The target is a conserved protein from Tepidicaulis marinus.

Target sequence: MKTLNVRVTSRAGVKAGVLKAMKNAQSGKKVGAKPLLTFSSYEDMHRVLAPARLQIVAALAGKGALSIREVARRLGRDVKGVHTDITRLINAGVIDRTEEGVSFPYDQLHMEVDIGAAA

Starting minibinder sequence: SKLAELFYRLVSAFPFREDELQRGAEAFAKLSDEKRLEIAREILSLLNFGSTKARIEWIEEEAR

Folding the sequences together gives this model.
């Protein structure tokens, strides 16, 4: 089962991760990196992965490539609105644009959020 | 380092995939300083040119 993992860190965590990637590359160290989508804040993650856009991801999961019109038809949504949502998902790295349409080449999306418990 | 800071400026605009980031870092490290500055000039002059994914793909192509 193929999974796209999603994580929230901080702005400092994002910068540290980029600097570490460059340090590894400069040292010649071979690093196997997982398909992990990293956001700098929960607000940014929520803005990209809002419920309507999660429905698009669910419609694409395991389906190969679909046209934007086909995604809209399956969801019963307006094509212009779906196109806007798809563009945002592509720019964030959630889904891919191919010559055959758009795809989510994973079986699932996994999100982890660590929130301190009051009790 | 200045190289790592430059790379950060080129890829920091959006959330990122760690697998794509690592590939981009490896490609960027292979480029000459002249090519790095050329790519940086192009991306920065176009004001948020493309997604982080598209920028990384461009860097990889130049490193071939």
């Amino acid at each position: 089962m193929k999974t796209l993992n999603v994580r929230v860190t901080s702005r400092a965590g994002v910068k540290a991760g980029v600097l570490k990637a460059m340090k590894n590359a400069q040292s010649g160290k071979k690093v196997g990196a997982k398909p992990l989508l990293t956001f700098s804040s929960y607000e940014d993650m929520h803005r990209v992965l809002a419920p309507a856009r999660l429905q698009i991801v669910a419609a694409l999961a395991g389906k190969g490539a679909l046209s934007i019109r086909e995604v809209a038809r399956r969801l019963g949504r307006d094509v212009k609105g779906v196109h806007t949502d798809i563009t945002r998902l592509i720019n964030a790295g959630v889904i891919d644009r191919t010559e055959e349409g758009v795809s989510f080449p994973y079986d699932q999306l996994h999100m982890e959020v660590d929130i301190g418990a009051a009790a | 380092s200045k190289l790592a800071e430059l790379f950060y400026r080129l890829v920091s605009a959006f959330p990122f995939r760690e697998d794509e980031l690592q590939r981009g870092a490896e490609a960027f490290a292979k480029l000459s300083d002249e090519k790095r500055l050329e790519i940086a000039r192009e991306i920065l002059s176009l004001l948020n040119f493309g997604s982080t994914k598209a920028r990384i793909e461009w860097i990889e192509e130049e490193a071939r």

Every structure and outcome described here was computed by prediction, and none was measured in a laboratory.

## Candidate 1: position 15

With P15S, predicted affinity rose. In the binder's strand, Pro15 had rested against the target's Phe39 and Ala92, and serine kept only Phe39. Next door, binder Phe14 gained backbone hydrogen bonds with target Ser40, and farther off, binder Ser1 bonded to target Gln26. Binder Arg17 lost touch with target Leu4, and binder Glu18 lost its bond to target Thr38.

Proline restricts the backbone, so removing it may have let this segment pair more fully with the target's. The edit was carried forward.

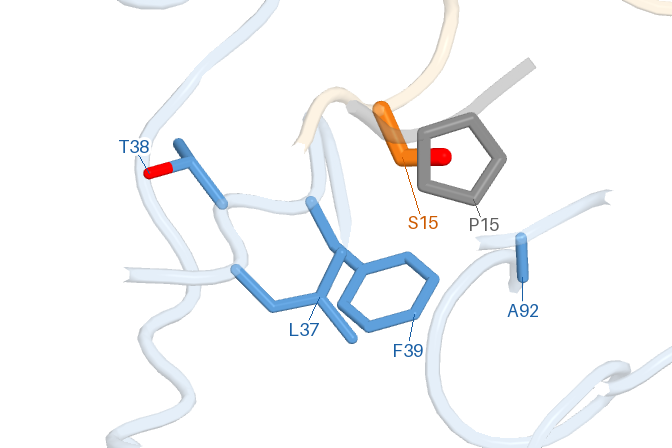
P15S beside target Leu37, Thr38, Phe39 and Ala92, with the old side chain gray, the new one orange and target residues blue. Dashes in these pictures mark polar contacts in a single prediction; the discussion ignores those that don't recur across predictions.

## Candidate 2: positions 4, 16 and 58

A4G+F16Y+W58F outperformed the running best in silico. In the binder's first helix, Ala4 had leaned on target Met22, whereas glycine only grazed Met22 and Leu19. In the strand, Tyr16 retained phenylalanine's contacts with target Val14 and Thr38, including the backbone bond to Thr38, but gave up Gly17 and Val18. Position 58, in the fourth helix, had no persistent target contact before or after.

These contacts do not explain the gain, and no single edit can be credited. All three were kept.

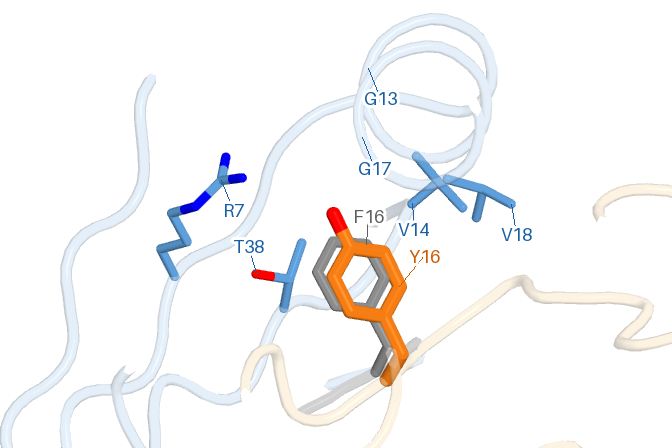
F16Y, with target Val14, Gly17, Val18 and Thr38 among the residues drawn.

## Candidate 3: position 14

F14Y left predicted binding essentially unchanged. This binder loop residue traded a contact with target Asp44 for one with Arg11, while its backbone bonds to Ser40 persisted. Those bonds do not involve its side chain, which may be why the extra hydroxyl mattered little. Phe14 stayed.

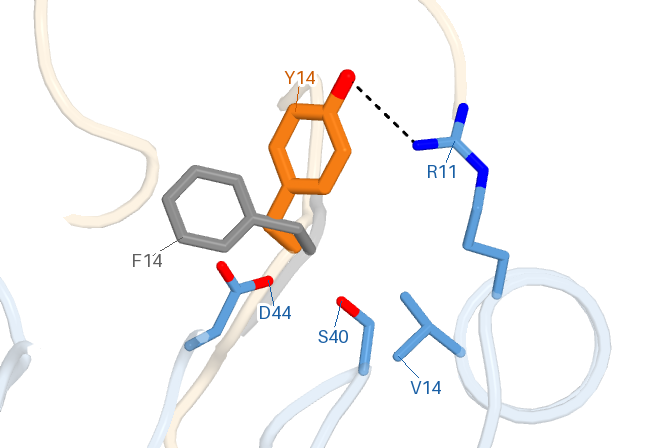
F14Y with target Arg11, Val14, Ser40 and Asp44.

## Candidate 4: position 17

Predicted affinity fell sharply with R17P, and the binder could no longer be placed reliably. Arg17, in the binder's strand, had lain along target Pro35, Leu37 and Gly93 and hydrogen-bonded to the Gly93 backbone. Proline has neither that reach nor a hydrogen-bond donor, and it could also distort the paired backbone on either side. The edit was dropped.

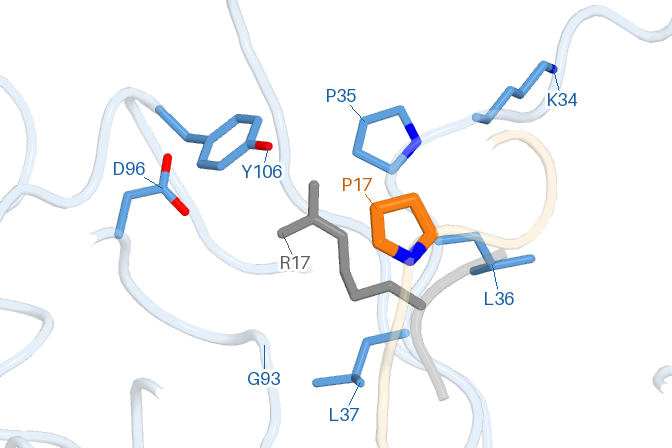
R17P laid onto the earlier design's pose, near target Pro35, Leu37, Gly93 and Tyr106.

## Candidate 5: position 53

K53G was expected to hurt badly, and it gave no dependable binding arrangement. Lys53, in the binder's fourth helix, had rested against target Ile90. Glycine removes that side chain and tends to destabilize helices, so lost contact, a looser fold or both could be responsible. The running best kept its lysine.

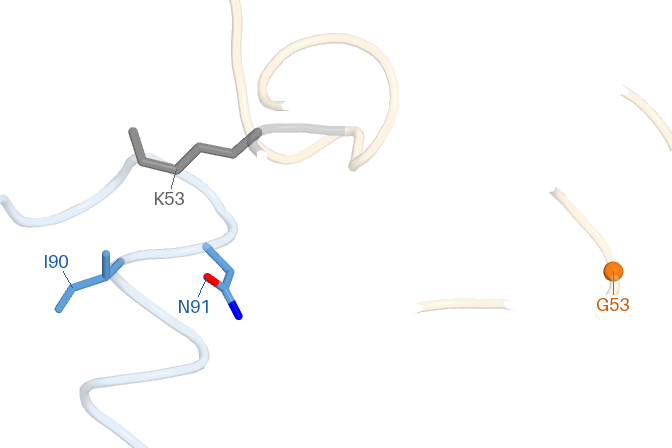
K53G superimposed on the earlier design's pose, with target Ile90 and Asn91.

## Candidate 6: position 25

A25L greatly reduced predicted binding. Like alanine, leucine in the binder's second helix touched target Ala21 and Met22, but its neighbours suffered. Binder Leu21 lost contact with target Ala21, binder Gln22 lost its bond to that residue's backbone, and binder Asp19 lost its backbone bond with target Lys34. New hydrogen bonds from binder Ser15 to the target's Ala92 backbone and from binder Glu18 to target Thr38 did not compensate.

The likely reading is that the helices meet closely here and a larger side chain wedges them apart. Ala25 was retained.

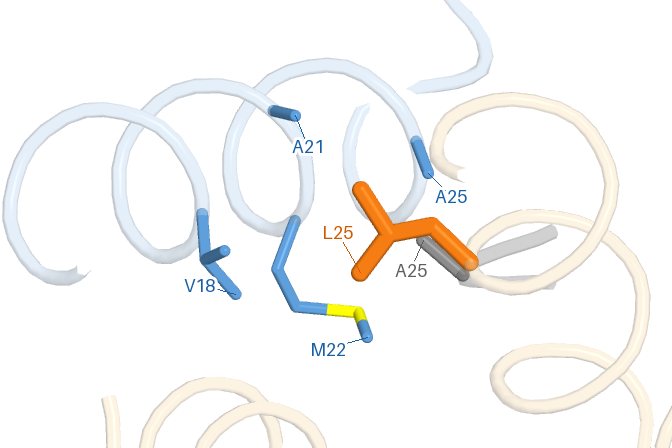
A25L facing target Val18, Ala21, Met22 and Ala25.

## Candidate 7: position 53

Predicted binding improved with K53R. Where the binder's lysine had simply touched target Ile90, arginine hydrogen-bonded to the backbones of Ile90 and Ile95, lay against Gly93 and formed a salt bridge with Asp96.

Arginine's flat guanidinium group donates hydrogen bonds in several directions, which plausibly suits a site offering backbone carbonyls beside an acid. Together with the glycine result, this suggested that a long, basic side chain is valuable here. This candidate became the running best.

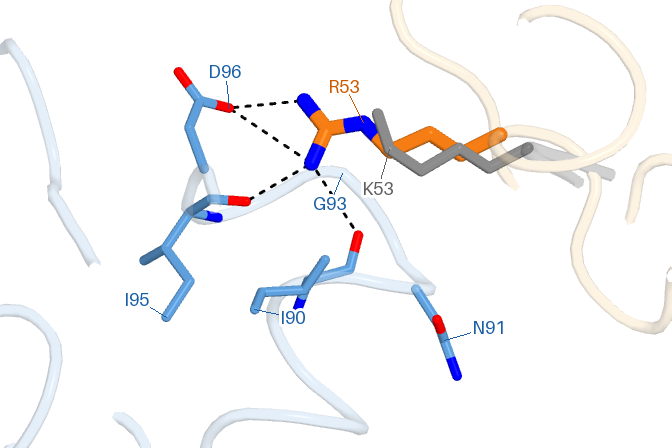
K53R with target Ile90, Asn91, Gly93, Ile95 and Asp96.

## Candidate 8: position 5

E5D performed about the same as the running best in silico. Glu5, in the binder's first helix, had formed a salt bridge with target Lys15, while the shorter aspartate only brushed Lys15 and Leu19. The bridge therefore seemed to contribute little, as is common for charge pairs exposed to water. The edit was not adopted.

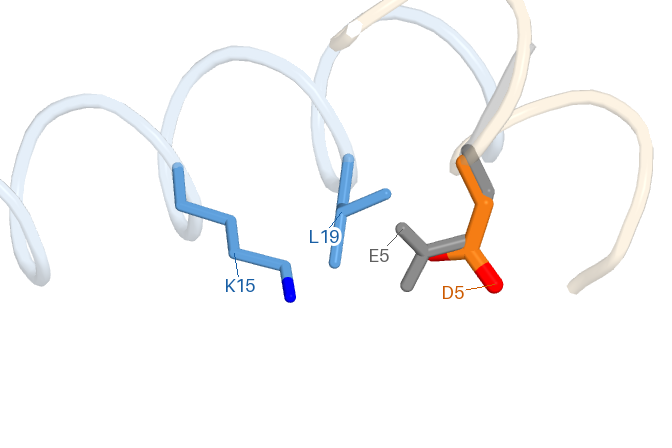
E5D near target Lys15 and Leu19.

## Candidate 9: positions 15, 16 and 19

For S15F+Y16H+D19Y, predicted affinity dropped steeply, and the modelled placement became uncertain. In the binder's strand, Ser15 had touched target Phe39, and Tyr16 had met Val14 and Thr38. Binder Asp19, early in the second helix, had lain against target Ala33, Lys34 and Pro35, with a backbone bond to Lys34.

Bulky rings at 15 and 19 might crowd this closely paired stretch, and histidine offers less nonpolar surface than tyrosine. The effects cannot be separated, and all three edits were discarded.

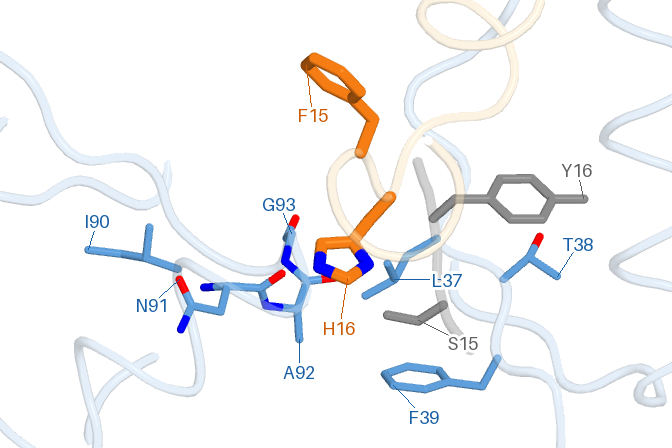
Y16H and S15F laid onto the earlier design's pose, with target residues including Leu37, Thr38, Phe39 and Ala92.

## Candidate 10: positions 14, 16 and 25

F14S+Y16L+A25L underperformed severely in silico, with no trustworthy docking arrangement. The edits removed the binder's Phe14 ring from beside target Asp44 and its Tyr16 ring from target Val14 and Thr38, and added bulk opposite target Ala21 and Met22.

A25L had already been very damaging alone, so this result says little about whether either ring is needed. Nothing was carried forward.

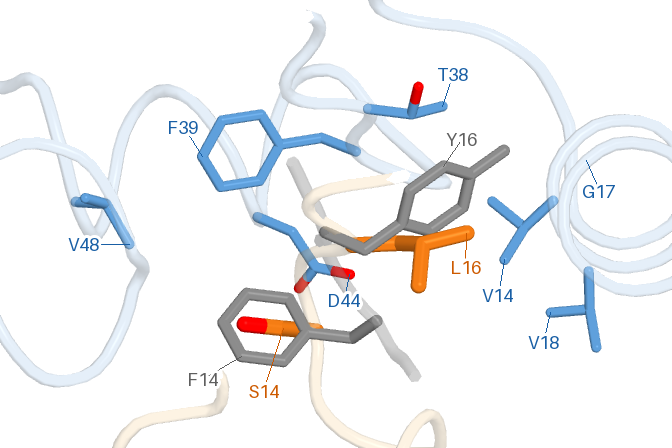
Y16L and F14S, with target residues including Val14, Thr38, Phe39 and Asp44.

## Candidate 11: position 7

F7W made no appreciable difference to predicted affinity. In the binder's first helix, tryptophan preserved phenylalanine's contacts with target Val18 and Met22 and added a hydrogen bond to the Val18 backbone. There was apparently room for the larger ring, but the new bond brought no clear benefit, perhaps because a helical carbonyl usually has a partner already. Phe7 remained.

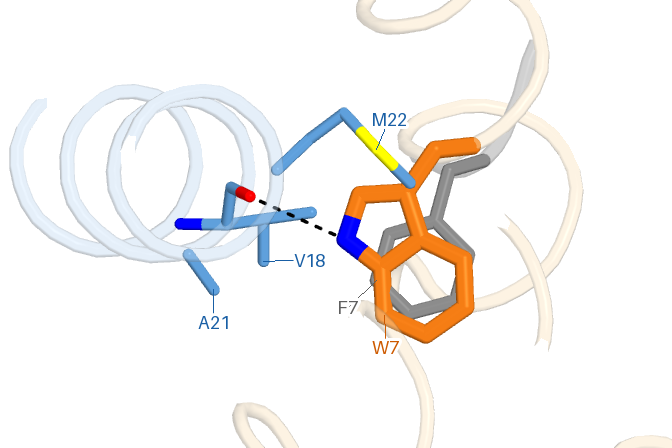
F7W against target Val18, Ala21 and Met22.

## Candidate 12: position 13

Predicted binding held steady with A13I. Ala13, in the binder loop before the strand, had only skimmed target Val14, and isoleucine made fuller contact. Extra nonpolar contact often helps, but this patch may be too peripheral to matter. The running best was left as it was.

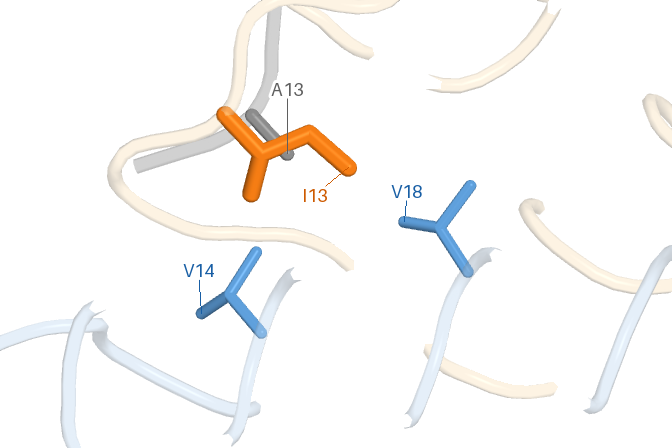
A13I beside target Val14 and Val18.

## Candidate 13: position 28

F28L was expected neither to help nor to hurt. Leucine, in the binder's second helix, still touched target Met22 as phenylalanine had, although binder Arg17 and Asp19 both lost contact with target Pro35. An aliphatic side chain thus seemed as good a partner for the flexible methionine as a ring. Phe28 was kept.

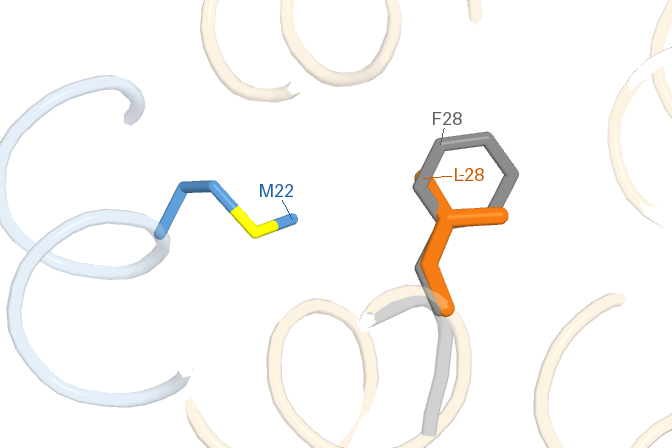
F28L next to target Met22.

## Candidate 14: positions 8, 29 and 53

Y8E+A29G+R53D cut predicted affinity heavily and left the binder's position unresolved. Tyr8, in the binder's first helix, had covered target Lys15 and Val18. Binder Ala29, in the second helix, had touched target Ala25, and binder Arg53 had bonded to the target's Ile90 and Ile95 backbones and to Asp96.

Aspartate at 53 cannot donate those bonds and would probably repel Asp96. However, a charge beside target Val18 or a glycine in the helix could also be costly, so the blame cannot be assigned. The set was rejected.

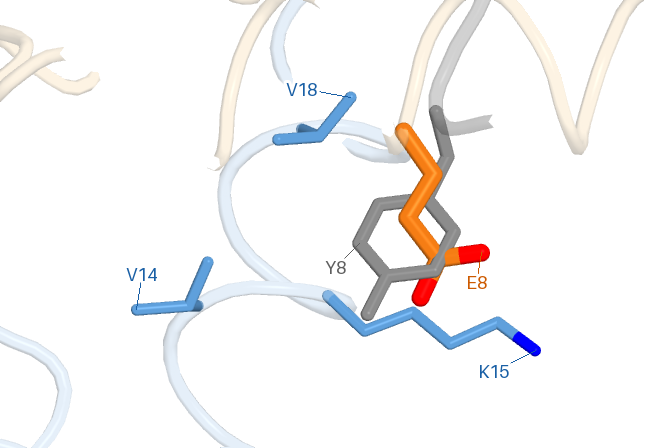
Y8E superimposed on the earlier design's pose, with target Val14, Lys15 and Val18.

## Candidate 15: position 21

With L21W, predicted binding was drastically reduced, and no well-defined complex emerged. Leu21, in the binder's second helix, had fitted against target Val18 and Ala21. Tryptophan was probably too large for that space, much as leucine had seemed one helical turn along at binder position 25. Leu21 stayed.

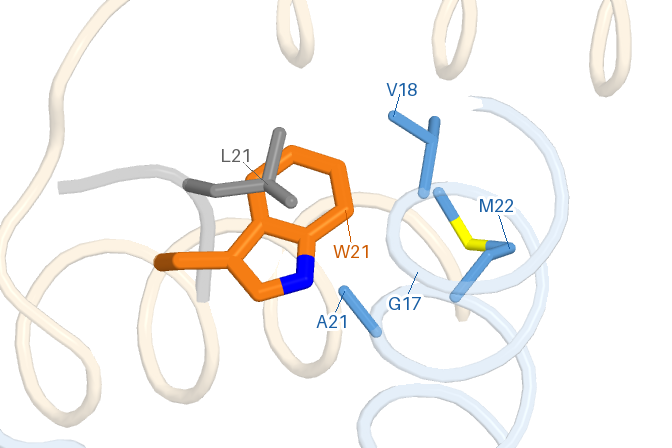
L21W laid onto the earlier design's pose, facing target Gly17, Val18, Ala21 and Met22.

## Candidate 16: position 18

E18R fell far behind the running best in silico and could not be docked with any certainty. Glu18, where the binder's second helix begins, had touched target Leu36 and shared a backbone hydrogen bond with it. In the starting design it had also formed a salt bridge with target Arg7. That bridge was absent from the running best, but an arginine near Arg7 might still be repelled, or its bulk might disturb the backbone pairing. The edit was dropped.

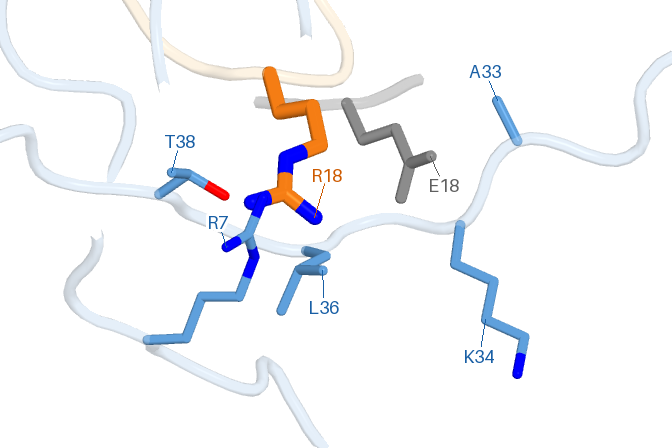
E18R superimposed on the earlier design's pose, near target Arg7, Lys34, Leu36 and Thr38.

## The overall best design

Candidate 7 was the overall best, carrying A4G+P15S+F16Y+K53R+W58F. Its predicted binding was far better than the starting design's, and its interface was modelled with confidence.

Final sequence: SKLGELFYRLVSAFSYREDELQRGAEAFAKLSDEKRLEIAREILSLLNFGSTRARIEFIEEEAR

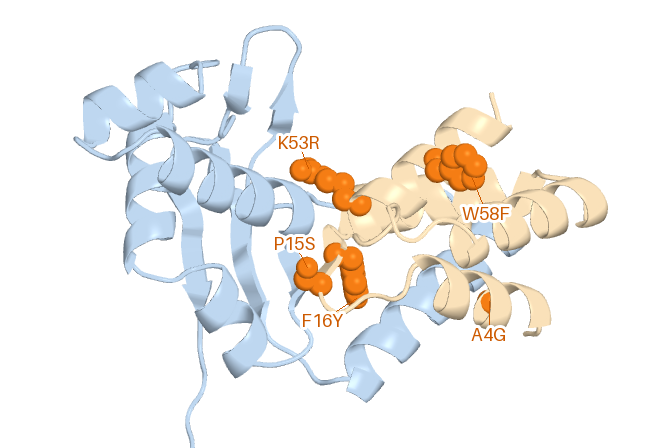
The whole final complex, with the target pale blue, the binder pale orange and side chains that differ from the start as orange spheres.

## What this target wants from a binder

The predictions favor backbone pairing along the target's Lys34 to Ser40 stretch, supplied by binder Phe14, Tyr16, Glu18 and Asp19. Serine was preferred to proline at 15, and phenylalanine and tyrosine served equally at 14. Within this segment, the predictions support keeping Arg17, which reaches target Gly93 and Tyr106, and Glu18. Proline at 17 and arginine at 18 are best avoided.

They also favor a close nonpolar fit over the target helix bearing Val18, Ala21 and Met22, covered by binder Leu3, Phe7, Tyr8, Val11, Leu21, Ala25 and Phe28. Position 7 tolerated tryptophan and position 28 leucine, but enlarging Leu21 or Ala25 was heavily penalized.

At binder position 53, they favor arginine, which can engage the target's Ile90 and Ile95 backbones and Asp96 together. Glycine there fared badly, and aspartate is suspect, though it was tried only in combination. By contrast, the salt bridge from binder position 5 and added nonpolar contact at 13 made little difference to predicted affinity.